# Mutations in a helical minibinder designed against HPr

The target is the phosphocarrier protein HPr from Planctomycetia: MADVQQTQIVLVQNPNGLHIRPASLVATEAMRYESQITLELEGYKVDAKAALQIMTLGARQGSTITVAASGVDAPQAVEKIAELIGAYYDSDDQTATQDQAS

The starting design is an 80-residue minibinder: SSIEEKLERLLNKIYRQTESIIQLRRLRRRIQRRAKSGDDDDEEDEAIYAAILKEIERKEKELQESLNEFFRLERKLKSQ

This is the structural model for those sequences.
């Protein structure tokens, strides 16, 4: 029986950190997994399925986040969530979604 | 569109609400560490700590309401 927590460390590259858009994206994706998923920064742990908690984690560009999951799909959850956090960059999102900003 | 303008203003509000909560949590942590060190005024520190906890709770409720409204408007915009 392997009740081992899966973890992965990821660097936040987004200049504006984990604001509402990346936080919402992470929370939505995390909800697709049965595992409990947490994000940790400098001793603070938050629920990866709660956008408000992610936003108030205080992550900035250059922050190192520990993504942890436990449950039946933990390896997949950790990998996907770390990928989303590490890959998110406002200019990519803004280019794709904010053509009608004004 | 007016929905897009509302979303922009709401995003700015949410940003400010989020920063306020982050700063209050940092302040709470500093005061908690001071109280643990056994400084000379534990009663005053306890009162300040309690006030900060109350303020954080109030702001978290306000932020949750702002987030709920943001997602409602965003969904409304996407269904147009």
């Amino acid at each position: 029986m392997a009740d081992v927590q899966q973890t992965q460390i990821v660097l936040v590259q987004n200049p504006n950190g984990l604001h509402i858009r990346p936080a919402s994206l992470v929370a939505t994706e995390a909800m697709r997994y049965e595992s409990q998923i947490t994000l940790e920064l400098e001793g603070y742990k938050v629920d990866a399925k709660a956008a408000l908690q992610i936003m108030t984690l205080g992550a900035r560009q250059g922050s190192t986040i520990t993504v942890a999951a436990s449950g039946v799909d933990a390896p997949q959850a950790v990998e996907k969530i770390a990928e989303l956090i590490g890959a998110y960059y406002d200019s990519d999102d803004q280019t794709a979604t904010q053509d009608q900003a004004s | 569109s007016s929905i897009e303008e509302k979303l922009e203003r709401l995003l700015n509000k949410i940003y400010r609400q989020t920063e306020s909560i982050i700063q209050l949590r940092r302040l709470r942590r500093r005061i908690q560490r001071r109280a643990k060190s056994g400084d000379d005024d534990d009663e005053e520190d306890e009162a300040i700590y309690a006030a900060i906890l109350k303020e954080i709770e109030r702001k978290e409720k306000e932020l949750q309401e702002s987030l709920n409204e943001f997602f409602r408007l965003e969904r409304k915009l996407k269904s147009q």

The binder presents two helices to a largely helical surface of the target. Helix 1 places L11 and I14 against target I20, and T18, I21, I22 and R25 along target M55, T56 and the loop residue G58. From helix 2, L63, Q64, L67, F70 and F71 cover a mostly nonpolar patch formed by target I20, S24, L52 and M55.

All structures and changes in binding described here are computed, and none has been measured. Each candidate is compared with the parent sequence, meaning the best design up to that point. Mutations always refer to binder positions.

## Helix 1 and the start of helix 2

The first candidate carries I22L, replacing a helix 1 isoleucine that rests on target T56 and G58. Predicted binding is much weaker, and the complex cannot be modelled with confidence. Leucine has the same size and a similar hydrophobicity but branches one carbon farther from the backbone. Shape therefore seems to matter here, perhaps because target G58 has no side chain and the binder must fit closely against the main chain.

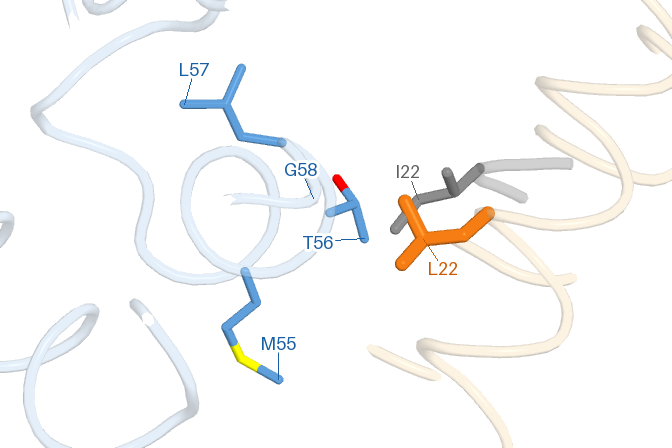
Binder mutation I22L near target M55, T56, L57 and G58, with the old side chain in gray, the new one in orange and target residues in blue. Throughout, dashed lines are the polar contacts of just the one model drawn; the description keeps to bonds found in a majority of the models.

E4Y changes a glutamate near the binder's N terminus that has no persistent contact with the target. The mutation is predicted to weaken binding. Tyrosine finds no lasting partner either, so the contacts do not explain the loss.

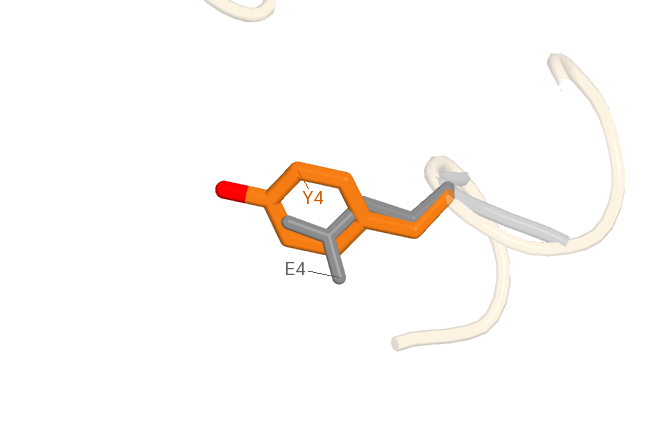
E4Y, with the parent binder superimposed on the new pose and no target residue near enough to show.

The next candidate combines I22F with R25N. In the parent sequence, I22 lies against target T56 and G58, while R25 hydrogen-bonds to target T56, including its backbone. Together the mutations are predicted to be deleterious. F22 keeps only the contact with G58, and N25 instead packs against and hydrogen-bonds to target Y44. Both positions thus lose hold of T56, a plausible cause, although their contributions cannot be separated.

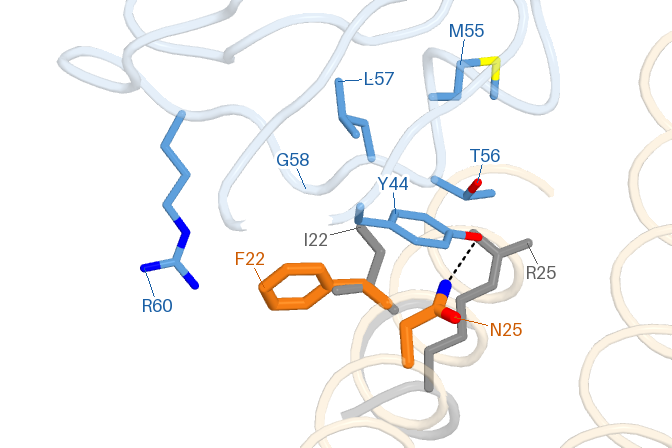
I22F and R25N, shown with target Y44, M55, T56, L57, G58 and R60.

D40G removes an aspartate side chain in helix 2 that does not engage the target. This mutation is predicted to be neutral, and it is not retained. G40 also stays clear of the target. Elsewhere, binder E60 now packs against target L52, without an evident benefit.

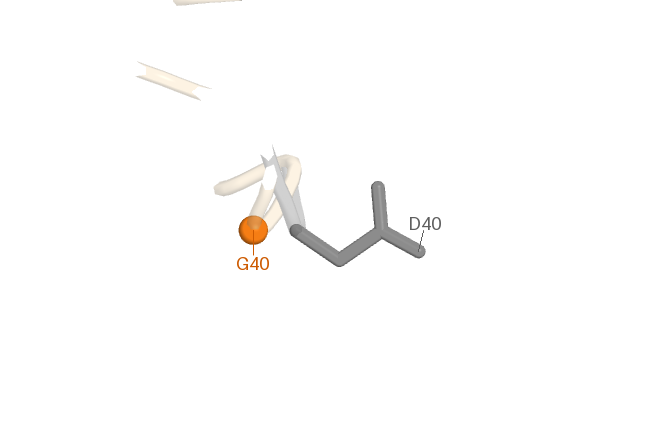
D40G, with the parent binder overlaid on the new pose and no target residue within range of the view.

## The nonpolar patch and its margins

R26Y and F71I are introduced together. Binder R26 sits near the like charge of target R60, and F71 in helix 2 covers target I20 and S24. The pair is predicted to be severely damaging, and no reliable binding geometry emerges. Removing a repulsion could help in principle, but any such gain may be outweighed by the loss of the ring at position 71. This candidate alone cannot assign the effect to either mutation.

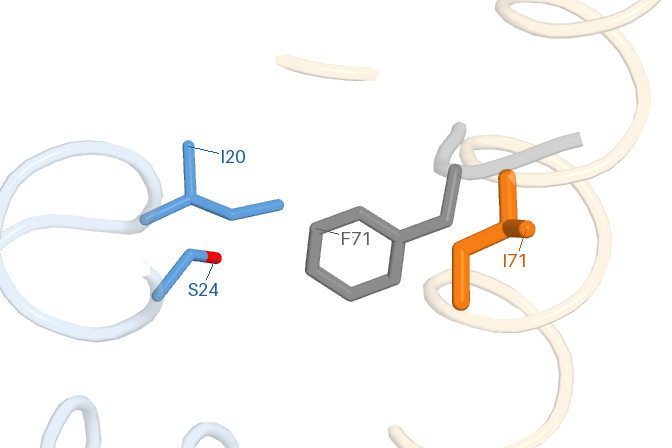
The F71I mutation of this pair, beside target I20 and S24.

E4L returns to the N-terminal glutamate, which has no steady partner on the target. Predicted binding is weaker, and leucine forms no stable contact of its own. Since both hydrophobic replacements are unfavorable, the cause may lie within the binder, where a glutamate in the first turn can stabilize the helix by complementing its dipole.

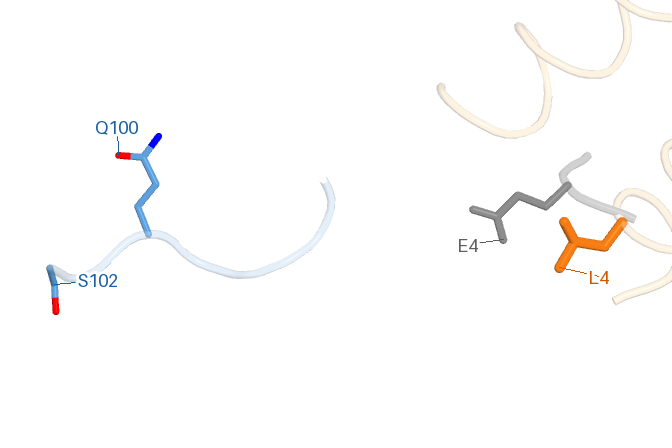
E4L, shown with target Q100 and S102.

In E60D, a helix 2 glutamate that only grazes target L52 is shortened by one methylene group. This is predicted to weaken binding greatly, leaving the placement of the binder uncertain. So marginal a contact hardly accounts for the result. Aspartate's lower helix propensity is one possibility, and the shorter reach of its charge is another.

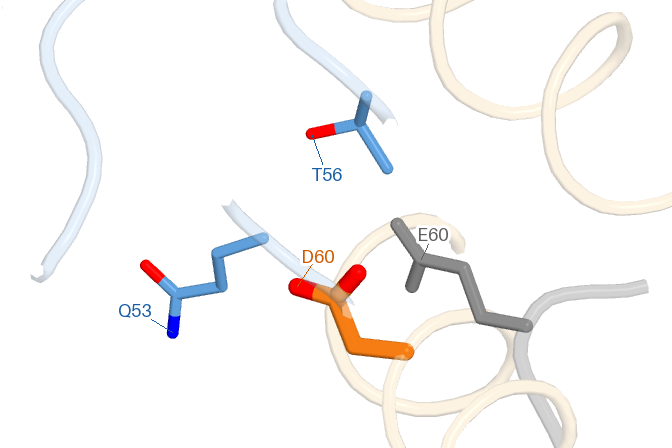
E60D, shown with target Q53 and T56.

I22S puts a small polar residue in place of the isoleucine lying on target T56 and G58. The change is predicted to be strongly deleterious and yields no dependable model of the complex. Serine probably offers too little nonpolar surface to cover this spot. Taken with I22L, the result suggests that both the bulk and the shape of isoleucine are useful.

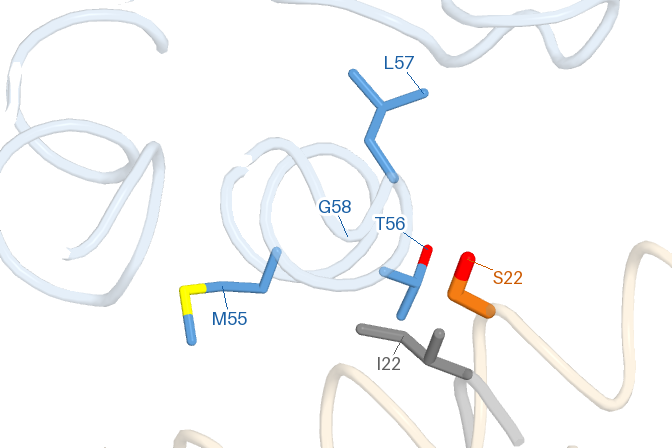
I22S, shown with target M55, T56, L57 and G58.

F71N alters only the phenylalanine that covers target I20 and S24. Predicted binding is far weaker, with no well-defined docking arrangement. A small amide is likely a poor substitute for a broad ring against the hydrocarbon side chain of target I20. A change at position 71 can therefore suffice for a large loss, consistent with the earlier candidate containing F71I.

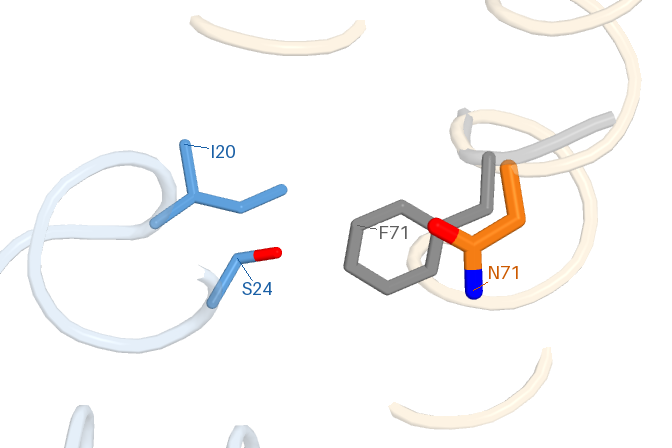
F71N, with the variant placed on the parent's pose beside target I20 and S24.

The I14N candidate replaces a helix 1 isoleucine that approaches target I20 from the other helix. The mutation is predicted to be highly damaging, and the binder is no longer positioned with confidence. Asparagine would bring a polar group into a nonpolar cluster, which may disturb the contact, the packing between the binder's helices, or both.

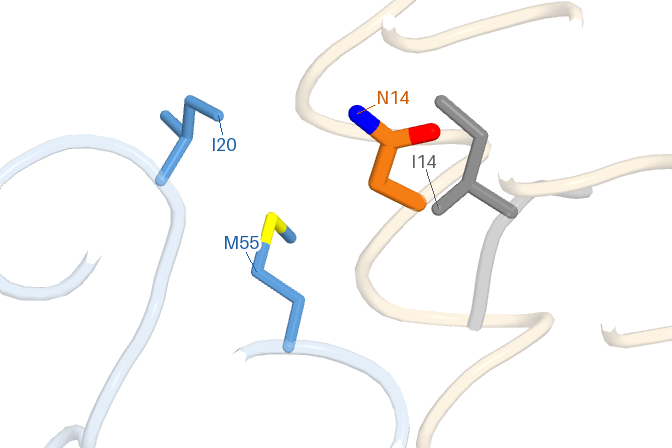
I14N, shown with target I20 and M55.

L11F and F70L exchange the residue types at two positions that both contact target I20. The exchange is predicted to weaken binding sharply, and no trustworthy pose is obtained. Overall composition is unchanged, which suggests that the location of each hydrophobic side chain matters. Either mutation, or both, could be responsible.

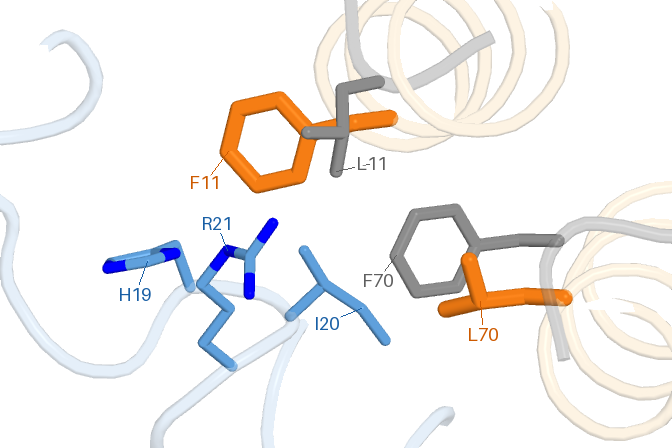
L11F and F70L, shown with target H19, I20 and R21.

E60A truncates the glutamate that brushes target L52. Predicted binding is much weaker. Alanine still makes the same faint contact, so the interface offers no clear explanation. Because alanine favors helices, low helix propensity cannot account for both this result and E60D. The full glutamate side chain appears to matter for a reason that remains unresolved.

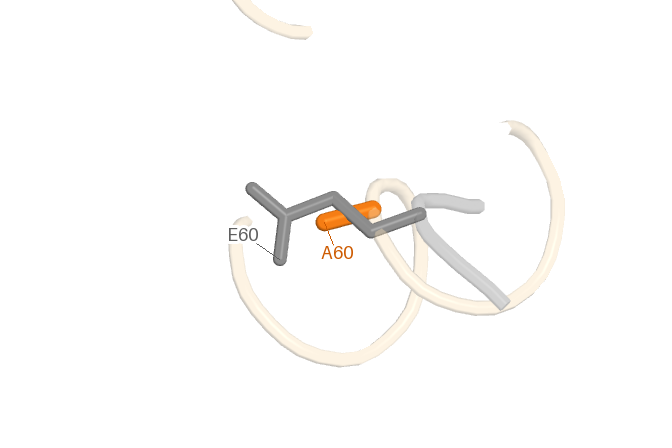
E60A, with no target residue close enough to be included.

## Helix 2 opposite target I20, R21 and S24

L67Y changes a central helix 2 leucine that lies against target I20, L52 and M55. The mutation is predicted to be beneficial, and this candidate becomes the parent sequence. Y67 preserves those contacts, extends its packing to target S24 and A51, and hydrogen-bonds to S24. The likely advantage is that the ring fills more of the nonpolar surface while its hydroxyl finds a polar partner at the edge.

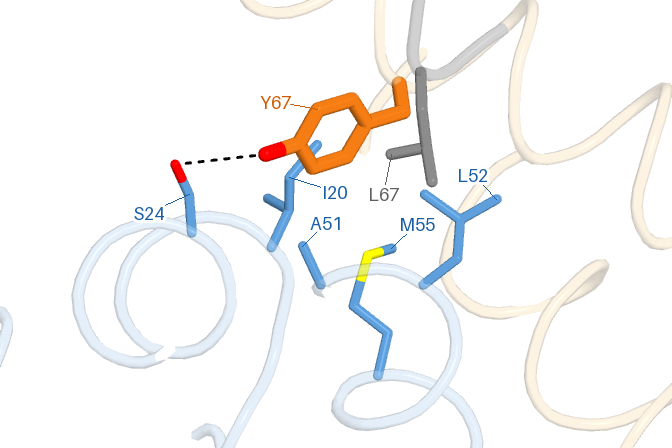
L67Y among target I20, S24, A51, L52 and M55.

F70H is made in this new background, where F70 packs against target I20 and R21. Binding is predicted to be much weaker. H70 stays on I20 but no longer packs against R21, and a salt bridge between binder E19 and target R60 is also lost. The smaller, more polar ring probably covers this surface less well, and the distant loss may reflect a shift of the whole binder.

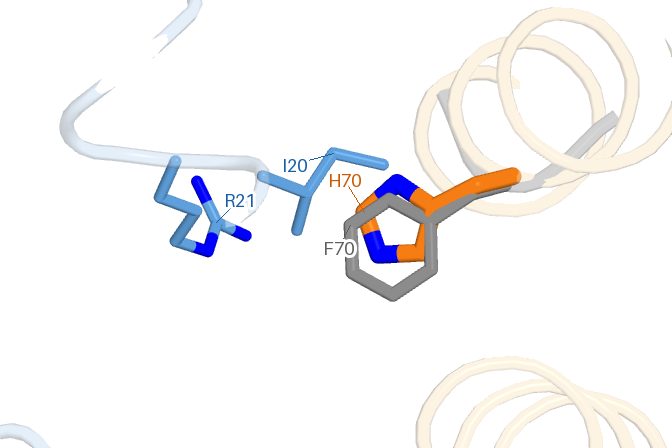
F70H beside target I20 and R21.

F70Y adds a hydroxyl to the same ring, which in the parent sequence contacts target I20 and R21. The addition is predicted to be deleterious, though less so than histidine. Y70 keeps I20 and trades packing on R21 for a hydrogen bond to it. Both replacements make the ring more polar and give up that packing, suggesting that a plain hydrophobic ring suits this position better than an extra hydrogen bond.

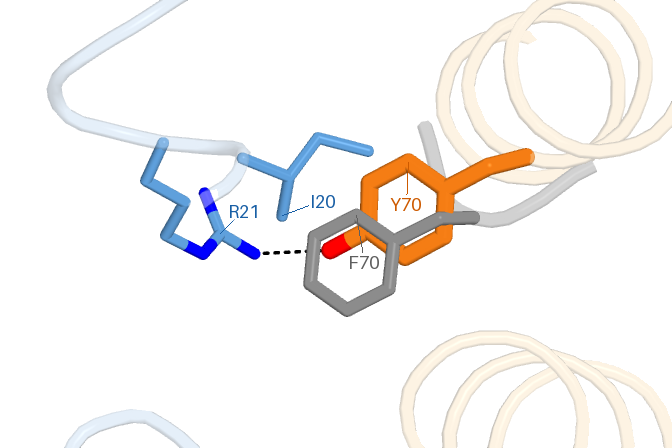
F70Y beside target I20 and R21.

Another candidate pairs R29F with E74D. R29 in helix 1 makes only glancing contact with target E42, G43 and Y44, whereas E74 in helix 2 forms a salt bridge with target R21. The combination is predicted to be advantageous, and both mutations pass into the parent sequence. D74 maintains the salt bridge, and F29 has no consistent contact with the target in this model. The shorter acid might hold the arginine in a better geometry, but the contacts reveal no clear gain and neither mutation can be credited alone.

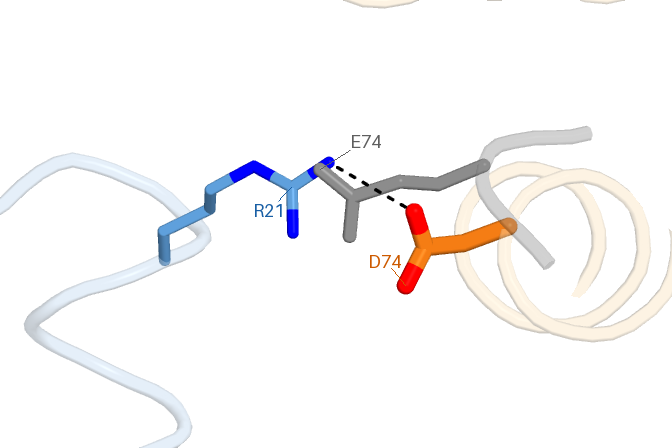
The E74D mutation of this pair, with target R21.

## Around target T56

T18N and L63D affect one helix each. In the current parent sequence, T18 rests on target T56, and L63 on target L52 and M55. Predicted binding is far weaker, and the model does not settle on a credible complex. A carboxylate would be costly to bury against leucine and methionine, and asparagine lacks the methyl group of threonine. Both are plausible penalties, but the pair does not distinguish them.

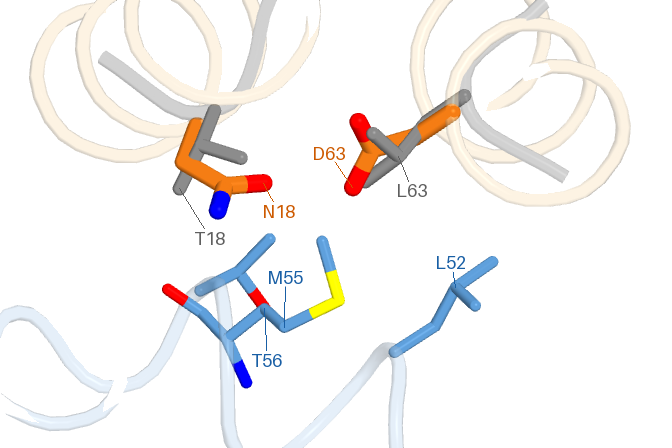
T18N and L63D, with the variant superimposed on the parent's pose near target L52, M55 and T56.

R25E reverses the charge of an arginine that now packs on target Y44 and hydrogen-bonds to Y44 and T56, including the T56 backbone. The reversal is predicted to be very damaging, and the bound orientation becomes uncertain. Glutamate is shorter and ordinarily cannot donate hydrogen bonds, so it probably cannot reproduce the interaction with T56.

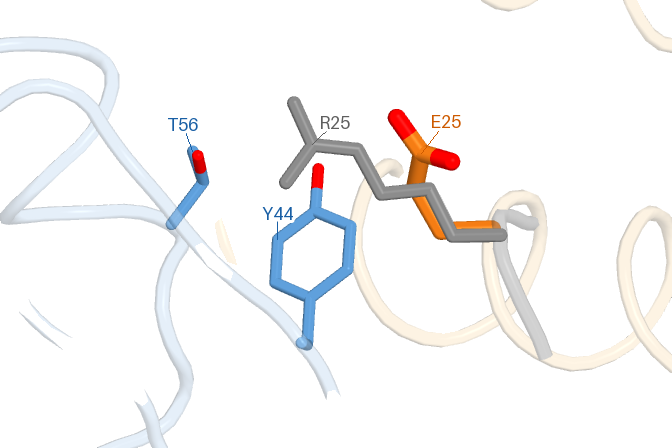
R25E, with the variant overlaid on the parent's pose near target Y44 and T56.

R25K substitutes lysine for the same arginine, which bridges target Y44 and T56. The mutation is predicted to strengthen binding and is carried forward. K25 both hydrogen-bonds to and packs against T56. It leaves Y44, which binder R26 and F29 now contact, and binder Y67 regains its packing on target S24. Lysine appears to keep a long, positive donor at T56 while its slimmer end lets neighboring residues settle against the target. This fits the poorer results with glutamate and, less conclusively, with asparagine, which was paired with I22F.

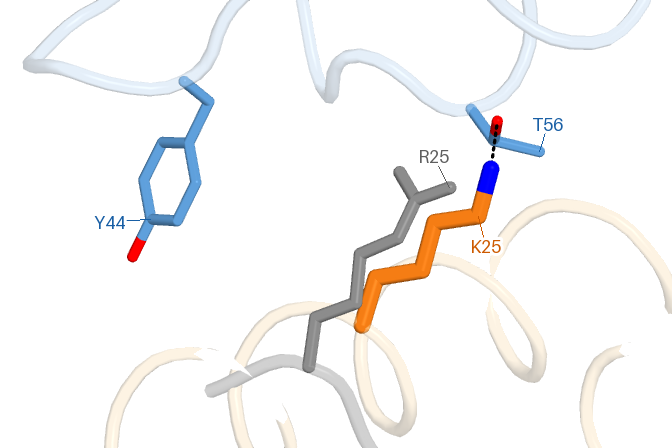
R25K, shown with target Y44 and T56.

## The resulting interface

The best design carries R25K, R29F, L67Y and E74D. Its predicted binding is much stronger than that of the starting design, and its interface is modelled with confidence.

Its sequence is: SSIEEKLERLLNKIYRQTESIIQLKRLRFRIQRRAKSGDDDDEEDEAIYAAILKEIERKEKELQESYNEFFRLDRKLKSQ

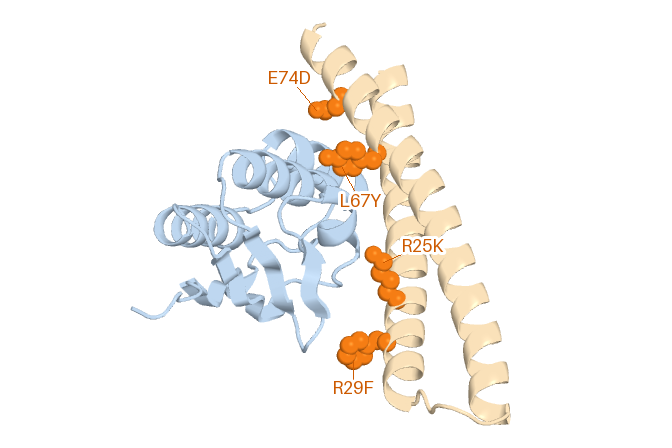
The whole final complex, with the target in pale blue, the binder in pale orange and side chains that differ from the starting design as orange spheres.

The predictions favor a binder that closely covers the nonpolar patch of target I20, A51, L52 and M55. Helix 2 does this with L63, Q64 and the aromatic residues Y67, F70 and F71. Tyrosine suits position 67, where its hydroxyl can pair with target S24, while phenylalanine is preferred over every replacement tried at positions 70 and 71.

On helix 1, the predictions favor snug packing around target T56 and G58 by T18, I21 and I22, with isoleucine the preferred shape at position 22. Position 25 is best served by a long, positively charged hydrogen-bond donor, with lysine ahead of arginine. At the margins, binder E19 and D74 pair with target R60 and R21, respectively, and binder R26 and F29 lie against target Y44, although none of these is tested alone. Binder K78 remains near the like charge of target R21.

The predictions argue against polar or charged replacements in the hydrophobic cluster, an acid at position 25, and the assumption that similar side chains are interchangeable. They also favor keeping binder I14, E4 and E60, none of which is a prominent contact in the final complex, so a residue with little visible role at the interface is not necessarily free to change.